Target, protein ORFi of retron Ec67 from Escherichia coli (possibly a single domain): MSTSKYPSEIKINPNKGGKAAIERLVEAYGFTTRQALADHLEVSKSTLANRYLRDTFPADWIIQCALETGTSLKWLTTGQGLKQSSLTVATEELPKFRLTAGKMIEDGSYVFDSSFLPANLSSPIVIQDGLVTYICDQKFSEVLDGHWLINIDGTYSIRKITKLPKGMIKITTTENSFECAFSDIEVVACIRSTIVSN

Starting binder, a nanobody (VHH): EVQLVESGGGVVQPGGSLRLSCAASGFTIDKRYMYWYRQAAGIERELIASILSPSLILYVDSVKGRFTISRDNSENTMYLQMNSLRAEDTGLYYCATYPRRSYRGLGVWGQGTLVTVSS

In silico complex, binder last:
């Protein structure tokens, strides 16, 4: 019984599977003939035909195709799995900060599927404040009523801002509220998503 | 082709000042989150300062008030002004950025610049 060091151990036979692999290469490039594939790879028609007829596994051509087209290496190699690589799923990696006692402390990053994220993020960061995770954007045009990442004299917090007449604002915490001039605070980012862990 | 190169390190007496530079090529720094790290002998590399936007610049407590990050977008260069240097500031200083939209991206790092504070 063998014990694999790797979760997806694959064995490649250089003398088998070439015909099927060449057909997958033709498909992956969007060609209709093996002649078009040979032209693209800059190999002679006889070289391609010999690998095809002898079933010689074309590892070099598979590597080139995967790099050029983004087609799954696993699919090109074995014919199994999704033709599109899982590595072509659009993701974004955002810096994460823990907000503790008014300090923002670097805490690695999160990788998101892009479809999970709000649209049109320009300068995003992730803030973890206790059991609540915020996706914030540092680029915003106008401060409207709502929740914002703010800085008051070096202390960072996420607070509800309510605009008042004459350049005043009301800042609301969980226990109280106070009023100040808008110029008394620094608005750092808008809150675009809130994720609560229960 | 994305590259960061640090410079400006040297030997300085306690209480002295140095200005480190982090020159970027292959990308524009004004669209990137940028970081300064230092590594003292026998210690893991530690984050000491970051600039995420003009409104979000963070420092660890041990350098706050003494070190200042700045950018010059026309030169595509980030700076670290280090004042009131102490012996414990001795180490190899790196700048770094993290790729965006990377599936399993690693940080882009410079080779480091050595700062020695000796009495």
């Amino acid at each position: 019984m063998s014990t694999s060091k790797y979760p997806s151990e694959i064995k490649i036979n250089p003398n088998k599977g070439g015909k099927a692999a060449i057909e997958r290469l033709v498909e992956a490039y969007g060609f209709t003939t093996r002649q078009a594939l040979a032209d693209h790879l800059e190999v002679s028609k006889s070289t391609l035909a010999n690998r095809y007829l002898r079933d010689t596994f074309p590892a070099d051509w598979i590597i080139q195709c995967a790099l050029e087209t983004g087609t799954s290496l696993k699919w090109l190699t074995t014919g199994q799995g999704l033709k599109q690589s899982s590595l072509t799923v659009a993701t974004e990696e955002l810096p994460k900060f823990r907000l503790t006692a008014g300090k923002m402390i670097e805490d690695g990053s999160y990788v998101f599927d892009s479809s999970f994220l709000p649209a049109n993020l320009s300068s995003p960061i992730v803030i973890q404040d206790g059991l609540v995770t915020y996706i914030c954007d540092q680029k915003f045009s106008e401060v409207l009523d709502g929740h914002w990442l703010i800085n008051i004299d070096g202390t960072y917090s996420i607070r509800k801002i309510t605009k008042l007449p004459k350049g005043m604002i009301k800042i609301t915490t969980t226990e109280n509220s106070f009023e100040c001039a808008f110029s008394d605070i620094e608005v750092v980012a808008c809150i675009r998503s809130t994720i609560v862990s229960n | 082709e994305v590259q960061l190169v640090e410079s400006g390190g040297g030997v300085v007496q306690p209480g002295g000042s140095l200005r480190l530079s982090c020159a970027a090529s292959g990308f524009t720094i004004d669209k990137r989150y940028m970081y300064w790290y230092r590594q003292a002998a026998g210690i893991e590399r530690e984050l000491i300062a970051s600039i995420l936007s003009p409104s979000l610049i963070l420092y660890v407590d041990s350098v706050k008030g003494r070190f200042t990050i700045s950018r010059d977008n026309s030169e595509n260069t980030m700076y670290l002004q280090m004042n009131s240097l102490r012996a414990e500031d001795t180490g190899l200083y790196y700048c770094a950025t993290y790729p965006r939209r990377s599936y399993r991206g690693l940080g882009v790092w410079g080779q480091g610049t050595l700062v020695t504070v000796s009495s």

The site lay mostly on target strands, with a hydrophobic surface that included Pro95, Phe97, Met104, Pro124, Tyr156 and Val188. Its polar residues included Glu92, Glu93, Glu106 and Glu186 in strands, and Ser122, Ser123 and Gln138 in loops. Numbering is sequential along each chain and follows no antibody scheme. All structures and outcomes were computed rather than measured, so real binding may differ.

Step 1 introduced L58F in the binder's CDR2, where leucine had rested against target Phe97 and Met104. Predicted binding was reduced relative to the starting design. The variant could not be placed reliably on the target, though one possibility is that the ring was too bulky for the space.

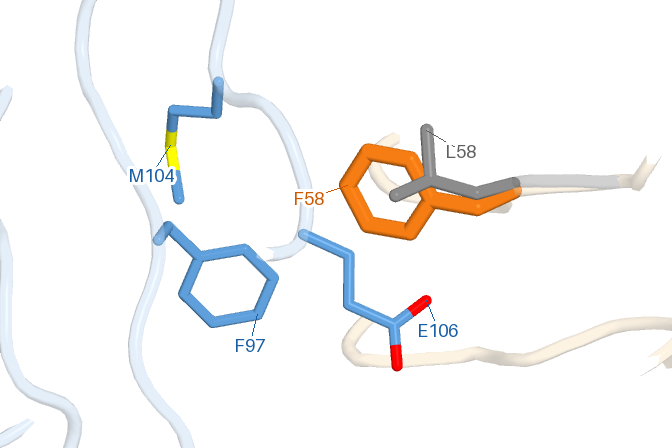
L58F near target Phe97, Met104 and Glu106, with the old binder overlaid on the new pose (old side chain gray, new orange, target residues blue). Each close-up shows one of several predicted models, with close polar atoms joined by dashes; the description keeps to bonds found in a majority of the models.

Step 2 made the mutation L56V in CDR2, at a leucine that contacted target Met104, Tyr156 and Val188. The variant came out behind in the prediction. Its pose was uncertain, but the shorter valine may have failed to reach across this hydrophobic patch.

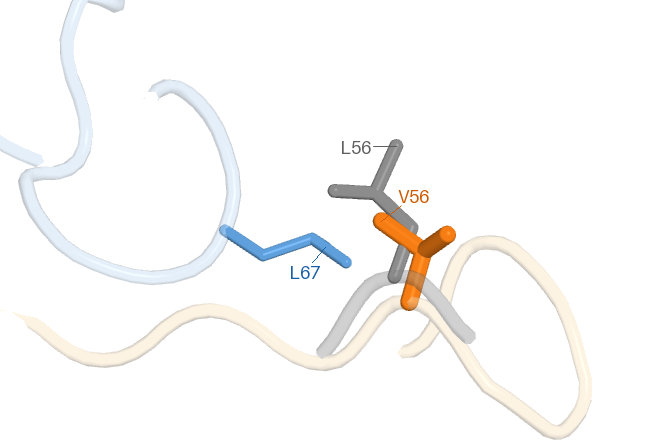
L56V and target Leu67, with the old binder overlaid on the new pose.

Step 3 combined L58I in CDR2 with R100I and S102T in CDR3. Leu58 had lain against target Phe97 and Met104 and Arg100 against target Pro124, while Ser102 grazed target Thr91 and Glu93. The predicted effect was negative. No dependable pose emerged, and although three β-branched residues might have strained the loops, none could be blamed individually.

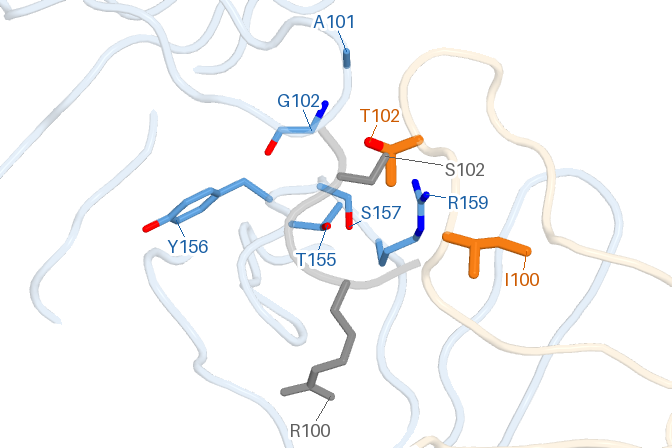
S102T and R100I near target Thr155, Tyr156, Ser157 and Arg159, with the old binder overlaid on the new pose.

Step 4 brought together L52F and S55Y in CDR2 and Y103R in CDR3. Leu52 had contacted target Phe97, Ser55 had hydrogen-bonded to target Glu186, and Tyr103 had leaned on target Leu87. By the model, this design was less likely to bind. Its placement was too uncertain for contacts to explain why.

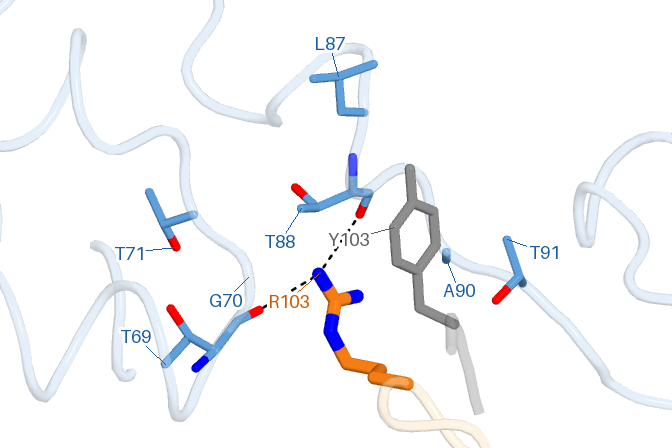
Y103R near target Thr69, Thr71, Leu87 and Thr91.

Step 5 tested Y35M in CDR1, where tyrosine made only glancing contact with target Pro95. The result was inferior by the score, and the starting design remained the running best. There was no trustworthy pose to inspect; the ring may have supported the binder's own loops more than it engaged the target.

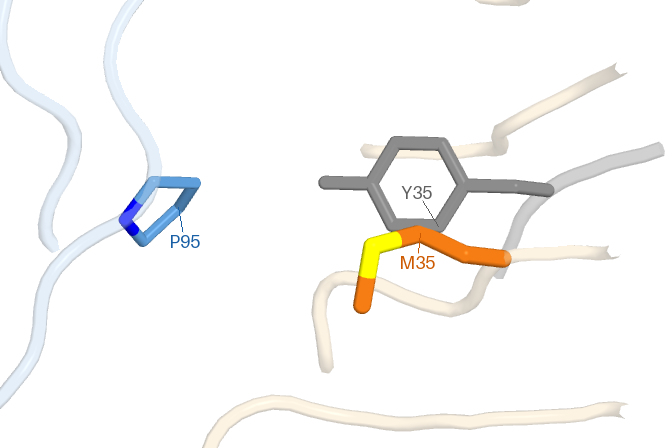
Y35M beside target Pro95.

In step 6, S55R replaced the CDR2 serine that hydrogen-bonded to target Glu186. Predicted binding was slightly improved, and the variant became the running best. Arg55 lay along target Glu186 and hydrogen-bonded to the backbone of target Val187. Its longer reach probably helped, and a positive charge may have suited the acidic neighbour, although no salt bridge was seen.

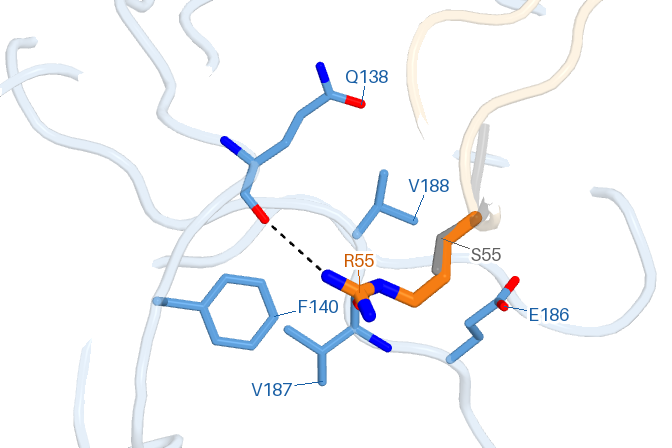
S55R among target Gln138, Phe140, Glu186, Val187 and Val188.

Step 7 altered all three CDRs with Y33F, L56I and R100L. Tyr33 had rested on target Pro95 and hydrogen-bonded to the backbone of target Ser123 and Pro124. Leu56 had touched target Met104, Gln138, Tyr156 and Val188, and Arg100 had bonded to the backbone of target Ser122. The combination fell behind the running best in the prediction and gave no reliable pose. Phenylalanine and leucine side chains cannot form such hydrogen bonds, a plausible cost, but the mutations were not tested separately.

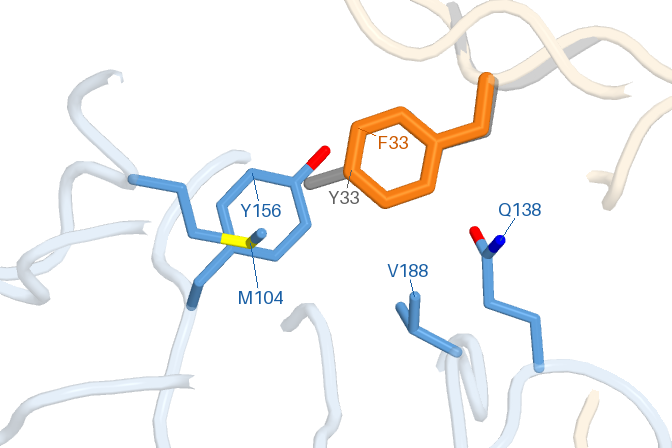
Y33F with target Met104, Gln138, Tyr156 and Val188, the old binder overlaid on the new pose.

Step 8 applied R100K alone, at the CDR3 arginine that bonded to the backbone of target Ser122. The model rated this variant more likely to bind, and the mutation was kept. Lys100 lay against target Ser123 and hydrogen-bonded to it, while binder Arg101 gained contact with target Leu121 and Pro124, including a bond to the Leu121 backbone. Lysine retains the charge with a smaller end group, which may have let the loop settle more closely.

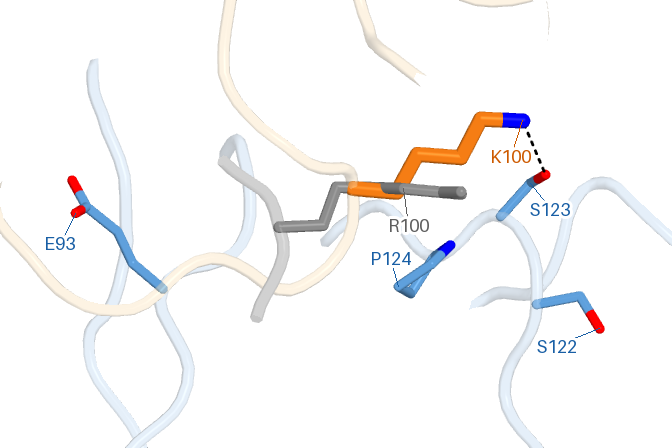
R100K near target Glu93, Ser122, Ser123 and Pro124.

Step 9 introduced R101T in CDR3. The arginine had formed a salt bridge with target Glu92, bonded to the backbone of target Leu121, and touched target Leu121 and Pro124. Predicted binding was essentially unchanged, and the mutation was not adopted. Thr101 kept only the Pro124 contact, while binder Tyr103 gained one with target Val111. Either the salt bridge contributed little or the new packing offset its loss.

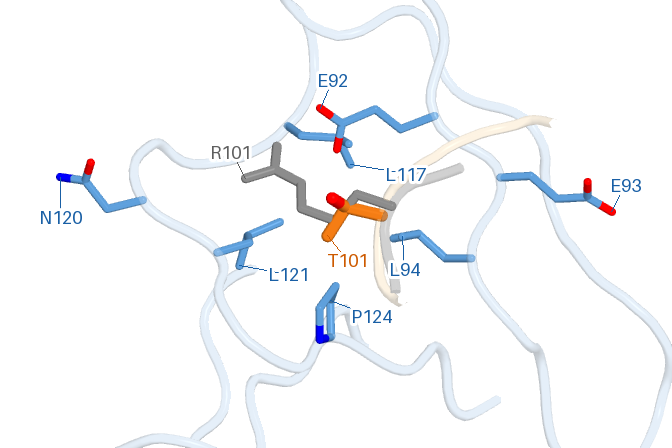
R101T near target Glu92, Leu121 and Pro124.

Step 10 paired Y33W in CDR1 with S102R in CDR3. Tyr33 had sat on target Pro95, with hydrogen bonds to target Gln138 and the backbone of target Ser123 and Pro124, and Ser102 had shared a main-chain hydrogen bond with target Glu93. The predicted effect was strongly negative, and the complex could not be modelled with confidence. Tryptophan is larger than tyrosine and lacks its hydroxyl, so it may have broken this network, but crowding by Arg102 could also have been responsible.

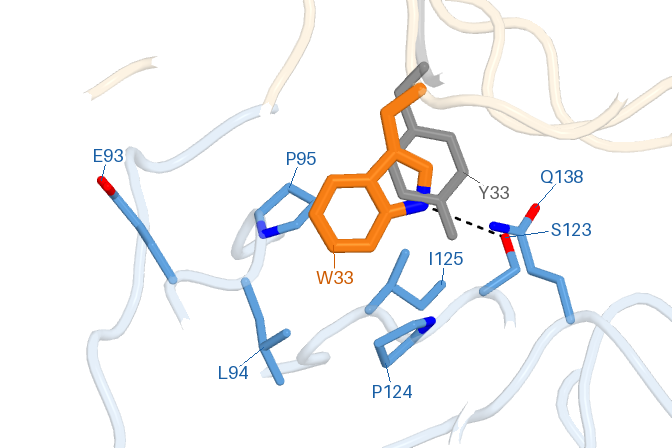
Y33W among target Pro95, Ser123, Pro124, Ile125 and Gln138.

Step 11 made Y103G in CDR3, at a tyrosine that only brushed target Thr91. The variant was far inferior by the score and was set aside. Gly103 held no consistent contact, and the binder shifted: Tyr33 lost its bonds to target Ser123 and Gln138, and Arg55 left target Glu186. Binder Glu1 instead met target Thr33, Gln35 and Lys45, outside the site. In this version of CDR3, the tyrosine may have helped to hold the loop's shape.

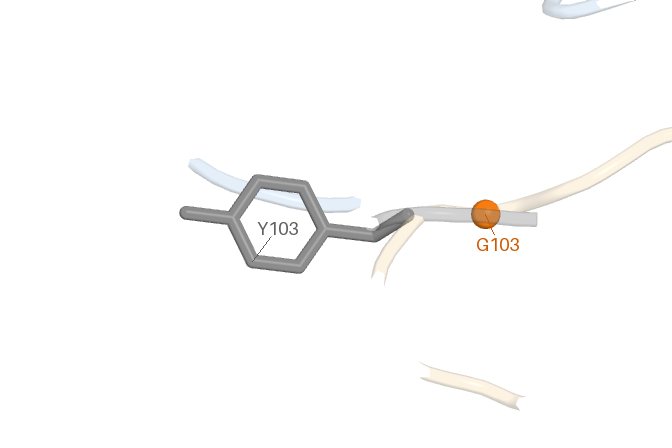
Y103G, with the old binder overlaid on the new pose and no target residue near enough to draw.

Step 12 combined L52Y in CDR2 with R101T and S102G in CDR3. Leu52 had touched target Phe97 and bonded through its backbone to target Gln138. Arg101 had engaged target Glu92, Leu121 and Pro124, and Ser102 the backbone of target Glu93. This design came out ahead in the prediction, and all three mutations were carried forward.

Tyr52 retained the leucine's contacts, added packing against target Pro95 and Glu106, and hydrogen-bonded to that glutamate. Thr101 rested on target Pro124, and the Gly102 backbone bonded to target Glu92. Nearby, binder Arg55 took over target Val188 from binder Leu56, and binder Leu58 exchanged target Tyr156 for Glu106. Since R101T alone had been neutral, the gain probably involved Tyr52, whose ring and hydroxyl suit a hydrophobic patch with an acidic edge, or the flexibility of Gly102.

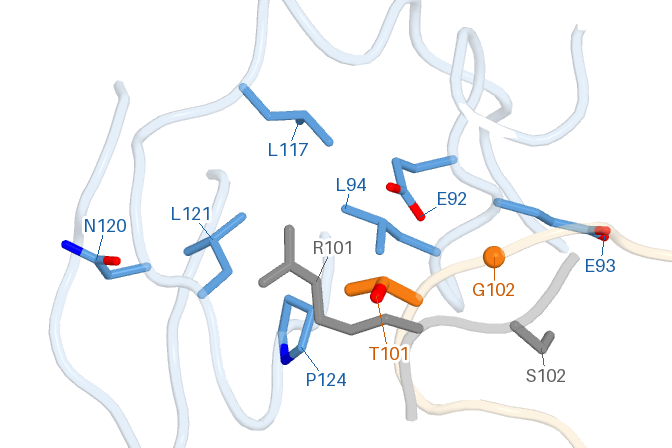
R101T and S102G near target Glu92, Glu93, Leu121 and Pro124.

Step 13 introduced Y98R and L106G, at two CDR3 positions with no lasting contact with the target. Predicted binding was improved, giving a new running best. Arg98 lay against target Glu93 and hydrogen-bonded to its backbone and to target Ser109, whereas binder Gly106 still had no steady partner. The reach and hydrogen-bond donors of arginine offered the more visible explanation, but an effect of glycine on loop shape could not be excluded.

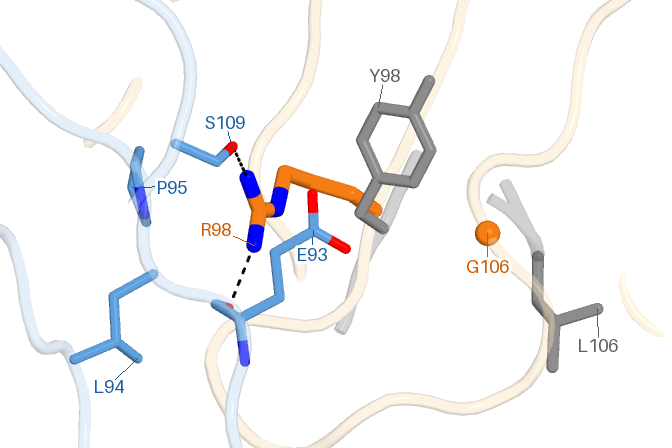
Y98R and L106G with target Glu93, Leu94, Pro95 and Ser109.

Step 14 repeated Y103G, with the tyrosine now in faint contact with target Thr91 and Glu93. The predicted effect was slightly positive, and the mutation was retained. The Gly103 backbone hydrogen-bonded to target Glu92 and to the main chain of target Glu93. The contrast with step 11 suggested that the intervening mutations had anchored or reshaped the loop, so that glycine could approach the strand without upsetting the pose.

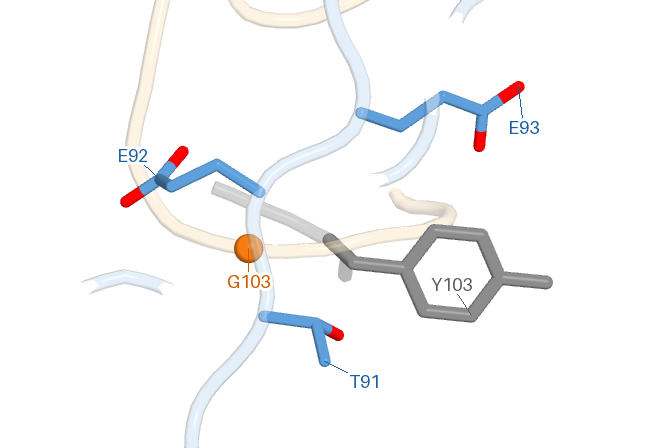
Y103G beside target Thr91, Glu92 and Glu93.

The best design overall carried L52Y, S55R, Y98R, R100K, R101T, S102G, Y103G and L106G. It came out far ahead of the start in the prediction, with a confidently modelled interface.

Final binder: EVQLVESGGGVVQPGGSLRLSCAASGFTIDKRYMYWYRQAAGIERELIASIYSPRLILYVDSVKGRFTISRDNSENTMYLQMNSLRAEDTGLYYCATRPKTGGRGGGVWGQGTLVTVSS

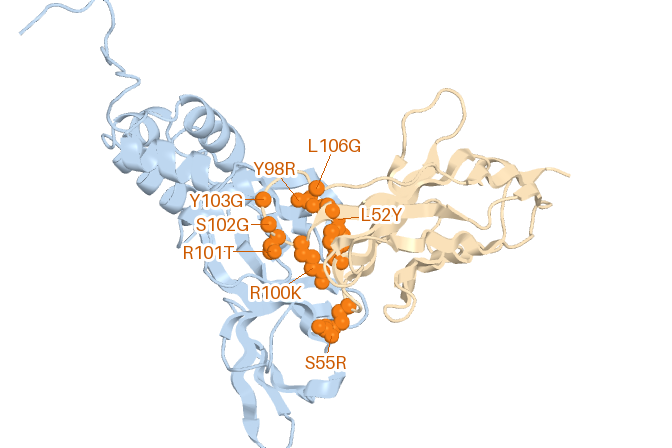
The whole final complex, with the target pale blue, the binder pale orange and side chains that differ from the start as orange spheres.

The predictions favored a binder that covered the target's hydrophobic surface with CDR2 and hydrogen-bonded around it. Binder Leu56 and Leu58 together covered target Phe97, Met104 and Tyr156, Tyr52 linked this patch to target Glu106, and the long Arg55 reached target Glu186 and Val188. In CDR1, Tyr33 supplied a ring for target Pro95 and hydrogen bonds to target Ser123, Pro124 and Gln138. The favored CDR3 had long donors at 98 and 100 for target Glu93, Ser109 and Ser123, needed no more than threonine at 101, and presented glycine backbone at 102 and 103 to target Glu92 and Glu93, with Arg104 resting on target Thr91, Glu93 and Val111.

The predictions disfavored L58F, L56V and Y35M individually, as well as both combinations that replaced binder Tyr33 and both that made position 100 hydrophobic, although those changes were never isolated. They favored glycine at 103 only after other binder positions had changed, and strongly disfavored it before.